# Mutating a nanobody against a cyclin-dependent kinase regulatory subunit

The target was the cyclin-dependent kinases regulatory subunit from Panagrolaimus: MKAPPSNTSSHHQKLPFYLRKPEVFPIDAYEFCYSDVYSDDDFDYRHVTIKEQYRKYVPQNCLFSEDEWRGIGVQMSPGWIHFMIHNPEPHILIFRRPKKN

The starting binder was a nanobody (VHH): EVQLVESGGGLVQAGGSLRLSCAASGSVSNIFSEGWYRQAPGKQRVVVASIMRSGNIHYSNSVKGRFTISRDNAKNTVYLQMNSLKPEDTAVYYCWLFKIKSPSYWGQGTQVTVSS

Folding the sequences together gives this model.
């Protein structure tokens, strides 16, 4: 797996630790497992599982912005927020969105 | 708050089986995930199995095909069936319970020793 195409080491420090270039990953890195949606009174929830062998490319203790999780290849409708770190297994991304009435 | 109690550990010969239990009591609503990790002496804790609120199950590669995690919702209990045990499975096994917007909870641990 290649690092992002940065041509200078000084500019590399400004990039997040997460993967930004899905076009350079092995094809099976995009075989995410998408859960069904589940809910409480206020929110819908879903989780997306990255294969454990690619866990080392998932930044720890870091919530992804929409651009970031789309940049690693996760595909979901707008409105999903990566809102919580799953500390036991950080390669499982936990998302929520407000419920529709 | 949640209290977790593990049981079912012990000494077993290689090739044998054990079933661990993790009973949860207290405020057991809004669970997102539950699971087991293990810690061998002088080693870091590693996750061996987990089950998500959705029912999705994950195993580490070292136990896949040998261990089975399951949950009894009526008893608020999570099980780890461990078959074809190997000496490298020797560790203290801890269950965890992860709640949305709450601290994670861990049990006290149960020793599993697999003799060759």

Numbering runs sequentially along each chain and follows no antibody scheme. All structures and binding outcomes were computed, and none was measured.

The target site combined strand residues (Tyr45, His47, Ile92, Ile94) with loops carrying Tyr38 and the stretch from Phe83 to Glu89. The nanobody met this partly hydrophobic, partly polar surface with all three complementarity-determining regions (CDRs). Each candidate was built on the best design so far and compared with it, and only improvements were carried forward.

## 1. Met52 to His and Phe98 to Asn

The first candidate changed binder Met52 to His and Phe98 to Asn. Met52, in CDR2, had rested on target His47 and Ile92, and Phe98, in CDR3, on target Met84, His86 and Pro88. The candidate was predicted to bind worse and could not be placed reliably on the target. Lost hydrophobic packing at either position may have been responsible.

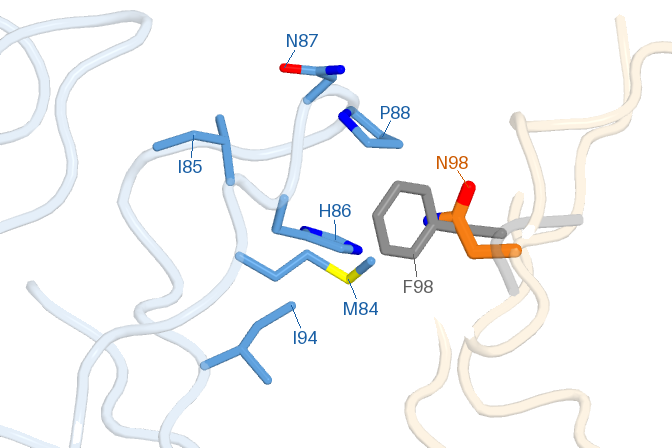
Phe98 to Asn is overlaid on the earlier pose near target Met84, His86 and Pro88, with the old side chain gray, the new one orange and target residues blue. Only one of the repeated predictions is pictured each time, with dashes for its possible hydrogen bonds; the discussion ignores those that don't recur across predictions.

## 2. Ser33 to Pro

Binder Ser33, in CDR1, touched and hydrogen-bonded to target His86 before its mutation to Pro. Predicted affinity decreased, and the binding geometry became uncertain. Proline lacks a hydroxyl and constrains the backbone, either of which could have disrupted that contact.

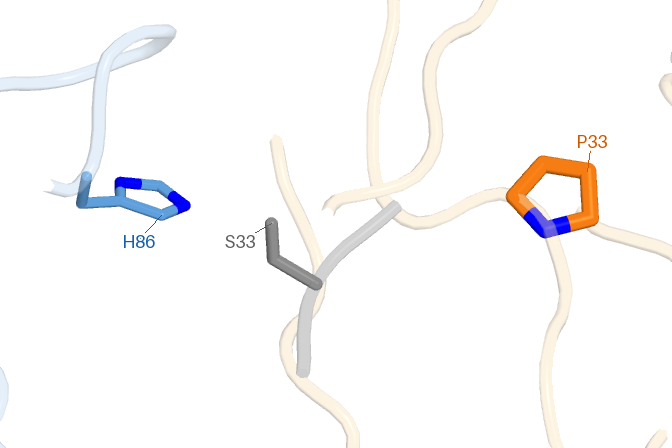
Ser33 to Pro is superimposed on the earlier pose beside target His86.

## 3. Ile100 to Leu

In CDR3, Ile100 to Leu altered a residue lying against target Tyr45, Phe83 and Met84. This candidate came out ahead in the prediction and became the best design so far.

Leu100 touched target Tyr45 and Ile94, and the nanobody shifted. Binder Phe32 gained contact with target Ile92, and binder Phe98 with target Ile94. In exchange, binder Ser33 and Ser54 stopped packing against target His86 and Tyr38, respectively, and binder Arg53 lost its hydrogen bond to the target Ser39 backbone. Moving the side-chain branch outward probably let the hydrophobic residues settle better onto the strands.

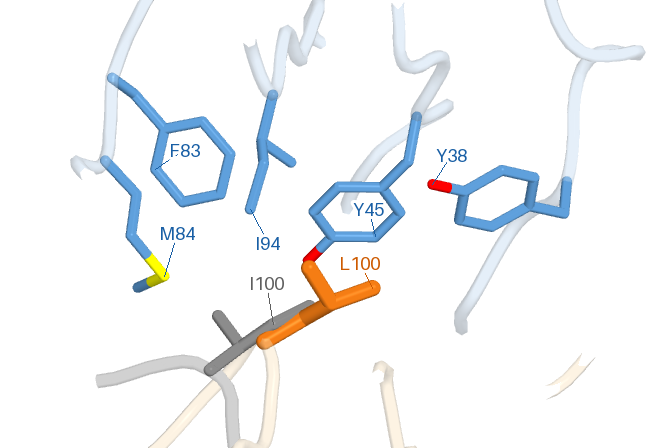
Ile100 to Leu is shown among target Tyr45, Phe83, Met84 and Ile94.

## 4. Ser50 to Ile

Ser50 to Ile replaced a CDR2 residue that hydrogen-bonded to target Glu89. The mutation was predicted to be strongly deleterious, and no dependable complex emerged. A bulky hydrocarbon was probably a poor neighbor for a carboxylate previously paired with serine.

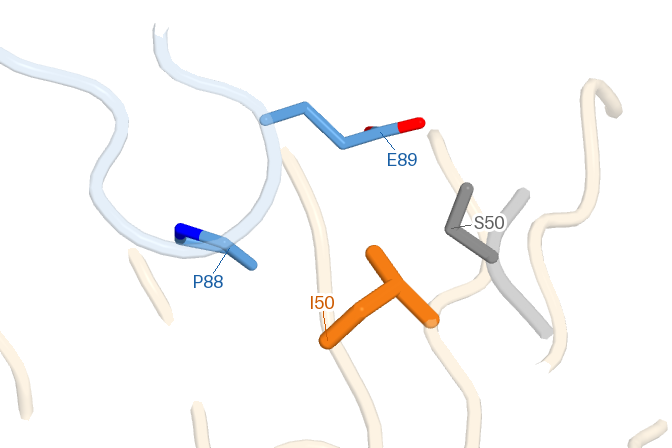
Ser50 to Ile appears beside target Pro88 and Glu89.

## 5. Phe98 to Gly and Leu100 to Gly

Binder Phe98 and Leu100 both became Gly. The former had covered target Met84, His86, Pro88 and Ile94, and the latter Tyr45 and Ile94. Predicted affinity decreased sharply, leaving the interface unresolved. Removing both side chains likely stripped away nonpolar surface and loosened CDR3.

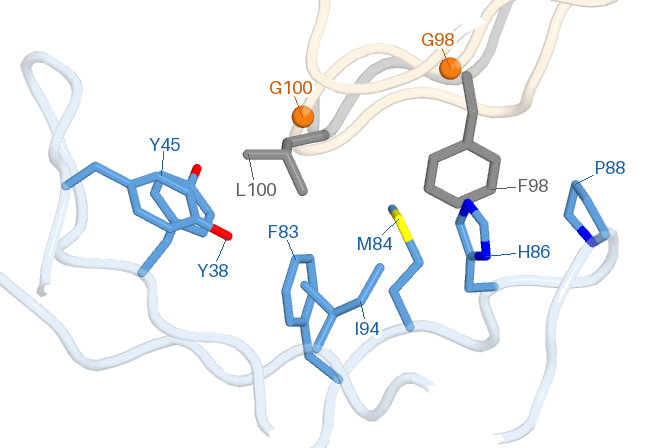
Phe98 to Gly and Leu100 to Gly are laid over the earlier pose near target Tyr45, Met84, His86 and Ile94.

## 6. Phe32 to Tyr and Ser33 to Lys

This candidate combined Phe32 to Tyr with Ser33 to Lys in CDR1. Phe32 had nestled among target His47, His86, Ile92 and Ile94, while Ser33 hydrogen-bonded to His86. The pair came out far behind in the prediction, with no trustworthy placement. Either the added hydroxyl or the long, charged lysine could have crowded this region.

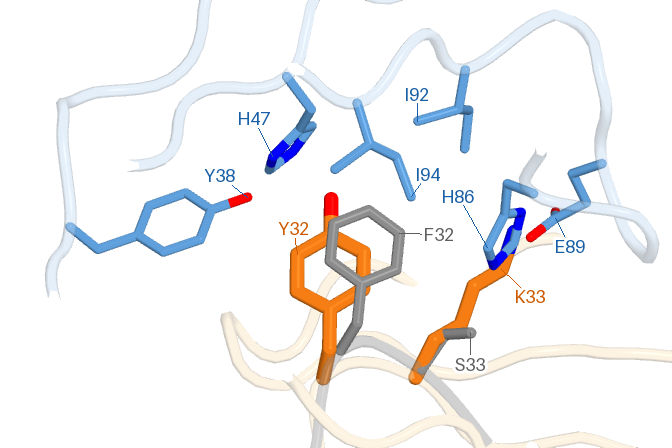
Phe32 to Tyr and Ser33 to Lys are overlaid on the earlier pose near target His47, His86, Ile92 and Ile94.

## 7. Phe32 to Tyr and Leu100 to Arg

Binder Phe32 to Tyr, amid the same target histidines and isoleucines, was next paired with Leu100 to Arg, at the contact with target Tyr45 and Ile94. The candidate was predicted to bind far worse, and its contacts could not be assigned. Both mutations brought polar groups to positions beside target Ile94, a plausible cost in either case.

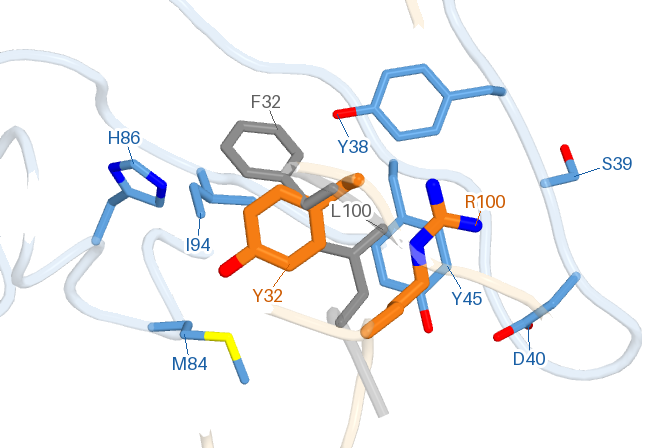
Phe32 to Tyr and Leu100 to Arg are superimposed on the earlier pose near target Tyr38, Tyr45, His86 and Ile94.

## 8. Ser33 to Thr and Leu100 to Phe

Ser33 to Thr enlarged the binder's hydrogen-bond partner for target His86, and Leu100 to Phe enlarged the residue touching target Tyr45 and Ile94. Together they were expected to hurt greatly, and no clear binding mode remained. Since each preserved its chemical class, excess bulk at one or both positions was a likely cause.

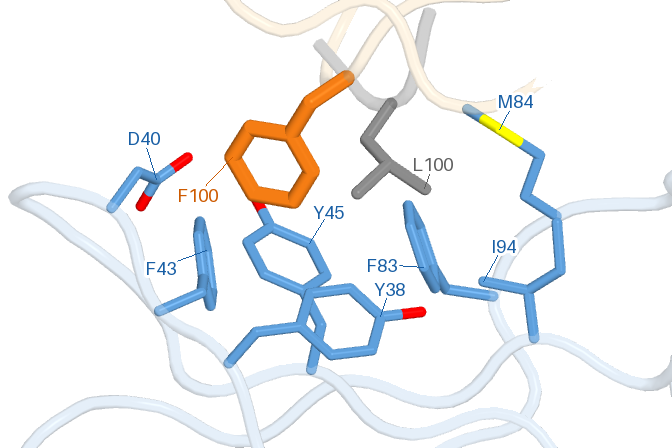
Leu100 to Phe is laid over the earlier pose among target Tyr45, Phe83, Met84 and Ile94.

## 9. Ser50 to Pro

Binder Ser50, still hydrogen-bonded to target Glu89, was mutated to Pro. The candidate came out behind in the prediction, with its orientation in doubt. Like isoleucine, proline offers no side-chain donor, again suggesting that the bond to Glu89 mattered.

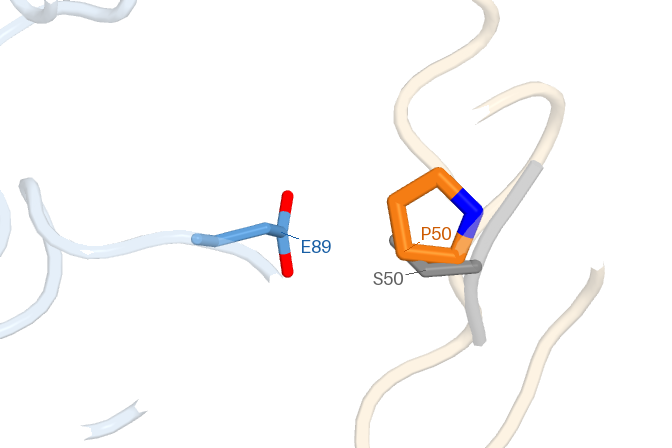
Ser50 to Pro is shown next to target Glu89.

## 10. Arg53 to Ile and His58 to Tyr

CDR2 received Arg53 to Ile and His58 to Tyr. Arg53 had no persistent partner at this stage, whereas His58 touched and hydrogen-bonded to target Glu52. Predicted affinity increased, and both mutations were carried forward.

Ile53 lay against target Tyr38, and Tyr58 preserved the interactions with Glu52. The new nonpolar contact with an aromatic ring could explain the gain, although neither mutation was tested alone.

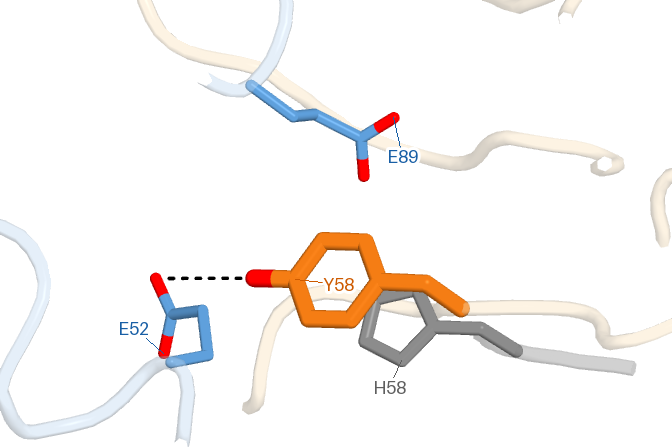
His58 to Tyr appears with target Glu52 and Glu89.

## 11. Phe32 to Ala and Ser50 to Pro

Binder Phe32, then touching target Tyr38, His47, His86, Ile92 and Ile94, became Ala, while Ser50, the partner of target Glu89, became Pro. This combination was predicted to be highly deleterious and gave no credible complex. Pro50 had already been unfavorable alone, and losing the aromatic ring probably added to the damage.

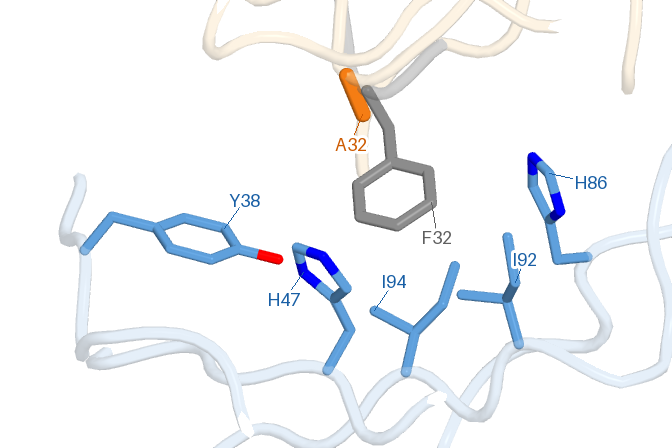
Phe32 to Ala is overlaid on the earlier pose among target Tyr38, His47, His86, Ile92 and Ile94.

## 12. Ser50 to Tyr and Leu100 to Thr

Ser50 to Tyr and Leu100 to Thr changed the binder residues contacting target Glu89 and Tyr45, respectively. Predicted affinity decreased steeply, and the new contacts were uncertain. Tyrosine may have been too long to position its hydroxyl as serine did, or threonine too short and polar to replace leucine.

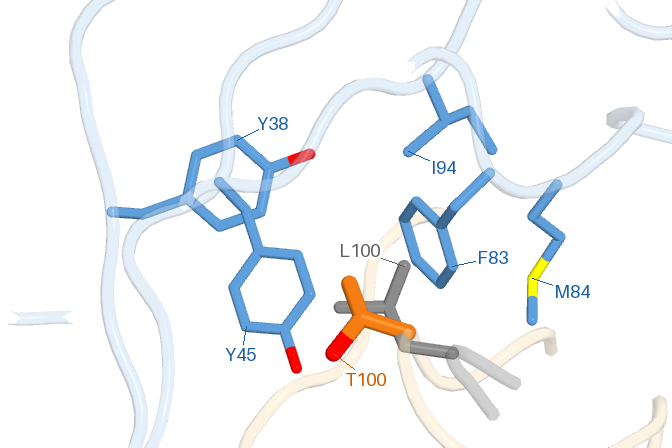
Leu100 to Thr is shown near target Tyr45, Phe83, Met84 and Ile94.

## 13. Phe32 to Tyr and Phe98 to Ser

Phe32 to Tyr and Phe98 to Ser altered the binder rings that shared target His86 and Ile94 among their contacts. The candidate fell far behind in the prediction and lacked a well-defined interface. Greater polarity over this patch was a plausible cause. Tyr32 never appeared alone, however, so its own effect remained unknown.

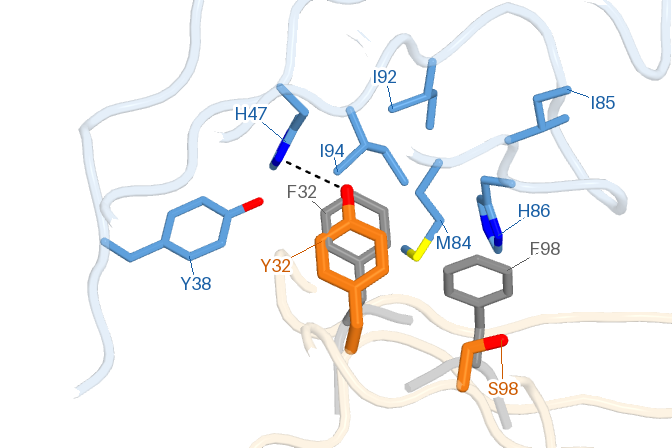
Phe32 to Tyr and Phe98 to Ser appear among target His47, Met84, His86, Ile92 and Ile94.

## 14. Lys101 to Arg

In CDR3, Lys101 formed salt bridges with target Asp40 and Asp42 before its mutation to Arg. The result was predicted to bind worse. Arg101 kept those bridges and touched target Phe43, but its positive charge lay near target Arg96. Repulsion there may have outweighed the added packing.

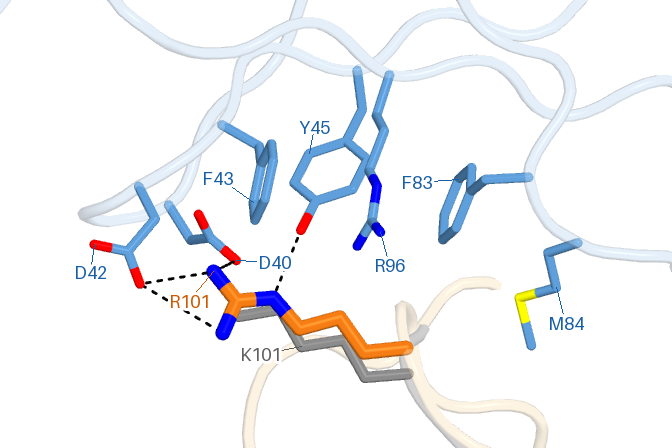
Lys101 to Arg is shown with target Asp40, Asp42, Phe43 and Arg96.

## 15. Ser33 to Asn and Ser50 to Asn

Binder Ser33 and Ser50, hydrogen-bonded to target His86 and Glu89 respectively, both became Asn. The change was expected to hurt severely, and the nanobody could not be positioned with confidence. Asparagine can form hydrogen bonds, but its larger amide may have fitted poorly at one or both sites.

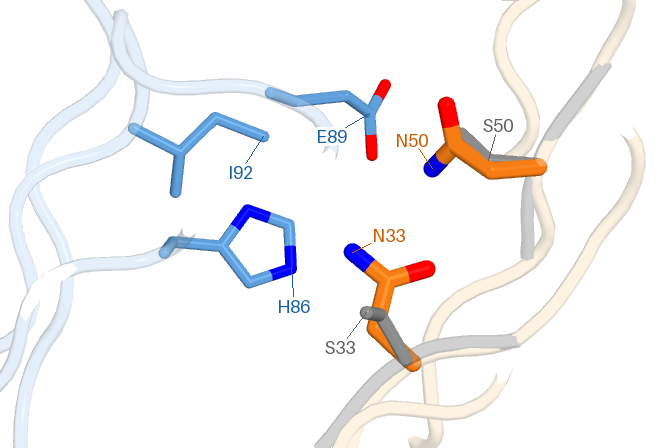
Ser33 to Asn and Ser50 to Asn are superimposed on the earlier pose near target His86, Glu89 and Ile92.

## 16. Ser54 to Asp and Lys99 to Thr

Ser54 to Asp in CDR2 accompanied Lys99 to Thr in CDR3. The old residues had only grazed target His47 and Met84, respectively. This candidate was predicted to bind far better, and both mutations were kept.

Asp54 pressed against target His47 and hydrogen-bonded to it, while Thr99 still only brushed Met84. A carboxylate is a good acceptor for a histidine NH, which offered a likely explanation, but a contribution from Thr99 could not be excluded.

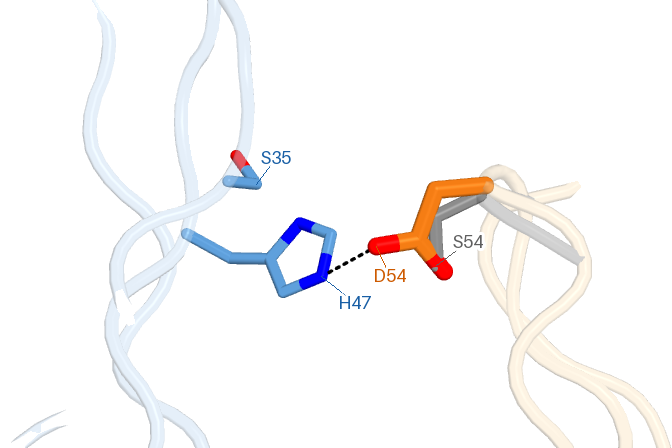
Ser54 to Asp appears beside target Ser35 and His47.

## The resulting design

Candidate 16 was the best overall and came out far ahead of the start in the prediction, with a confidently modelled interface. It carried Arg53 to Ile, Ser54 to Asp, His58 to Tyr, Lys99 to Thr and Ile100 to Leu.

Its sequence was: EVQLVESGGGLVQAGGSLRLSCAASGSVSNIFSEGWYRQAPGKQRVVVASIMIDGNIYYSNSVKGRFTISRDNAKNTVYLQMNSLKPEDTAVYYCWLFTLKSPSYWGQGTQVTVSS

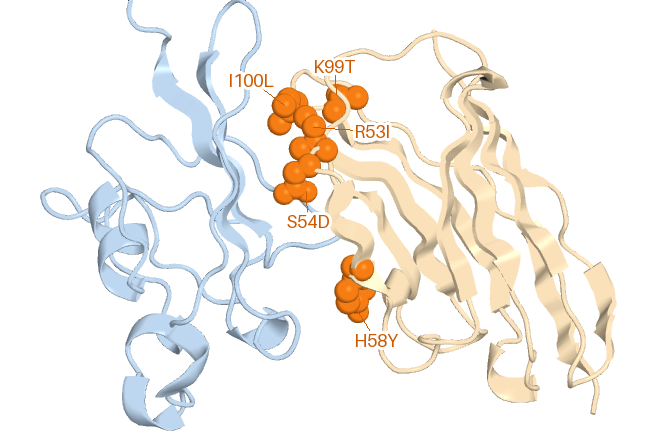
The final complex shows the target in pale blue and the binder in pale orange, with side chains that differ from the start as orange spheres.

## What the target wants from a binder

The predictions favored a hydrophobic center: binder Phe32 against target His47, His86, Ile92 and Ile94, Phe98 against target Met84, His86, Pro88 and Ile94, and Leu100 against target Tyr45. Binder Met52, Ile53 and Trp96 extended this packing to target Ile92, Tyr38 and Pro88, respectively.

Around that center, they favored small hydrogen-bonding serines at binder positions 33 and 50, facing target His86 and Glu89. Lysine at binder position 101 suited target Asp40 and Asp42, and the largest predicted gain came when binder Asp54, introduced with Thr99, engaged target His47.

Single mutations argued against proline at binder position 33, proline or isoleucine at 50, and arginine at 101. Paired mutations suggested, less directly, avoiding larger residues in place of either serine, smaller or more polar replacements for the central phenylalanines, and anything far from leucine in size or polarity at position 100.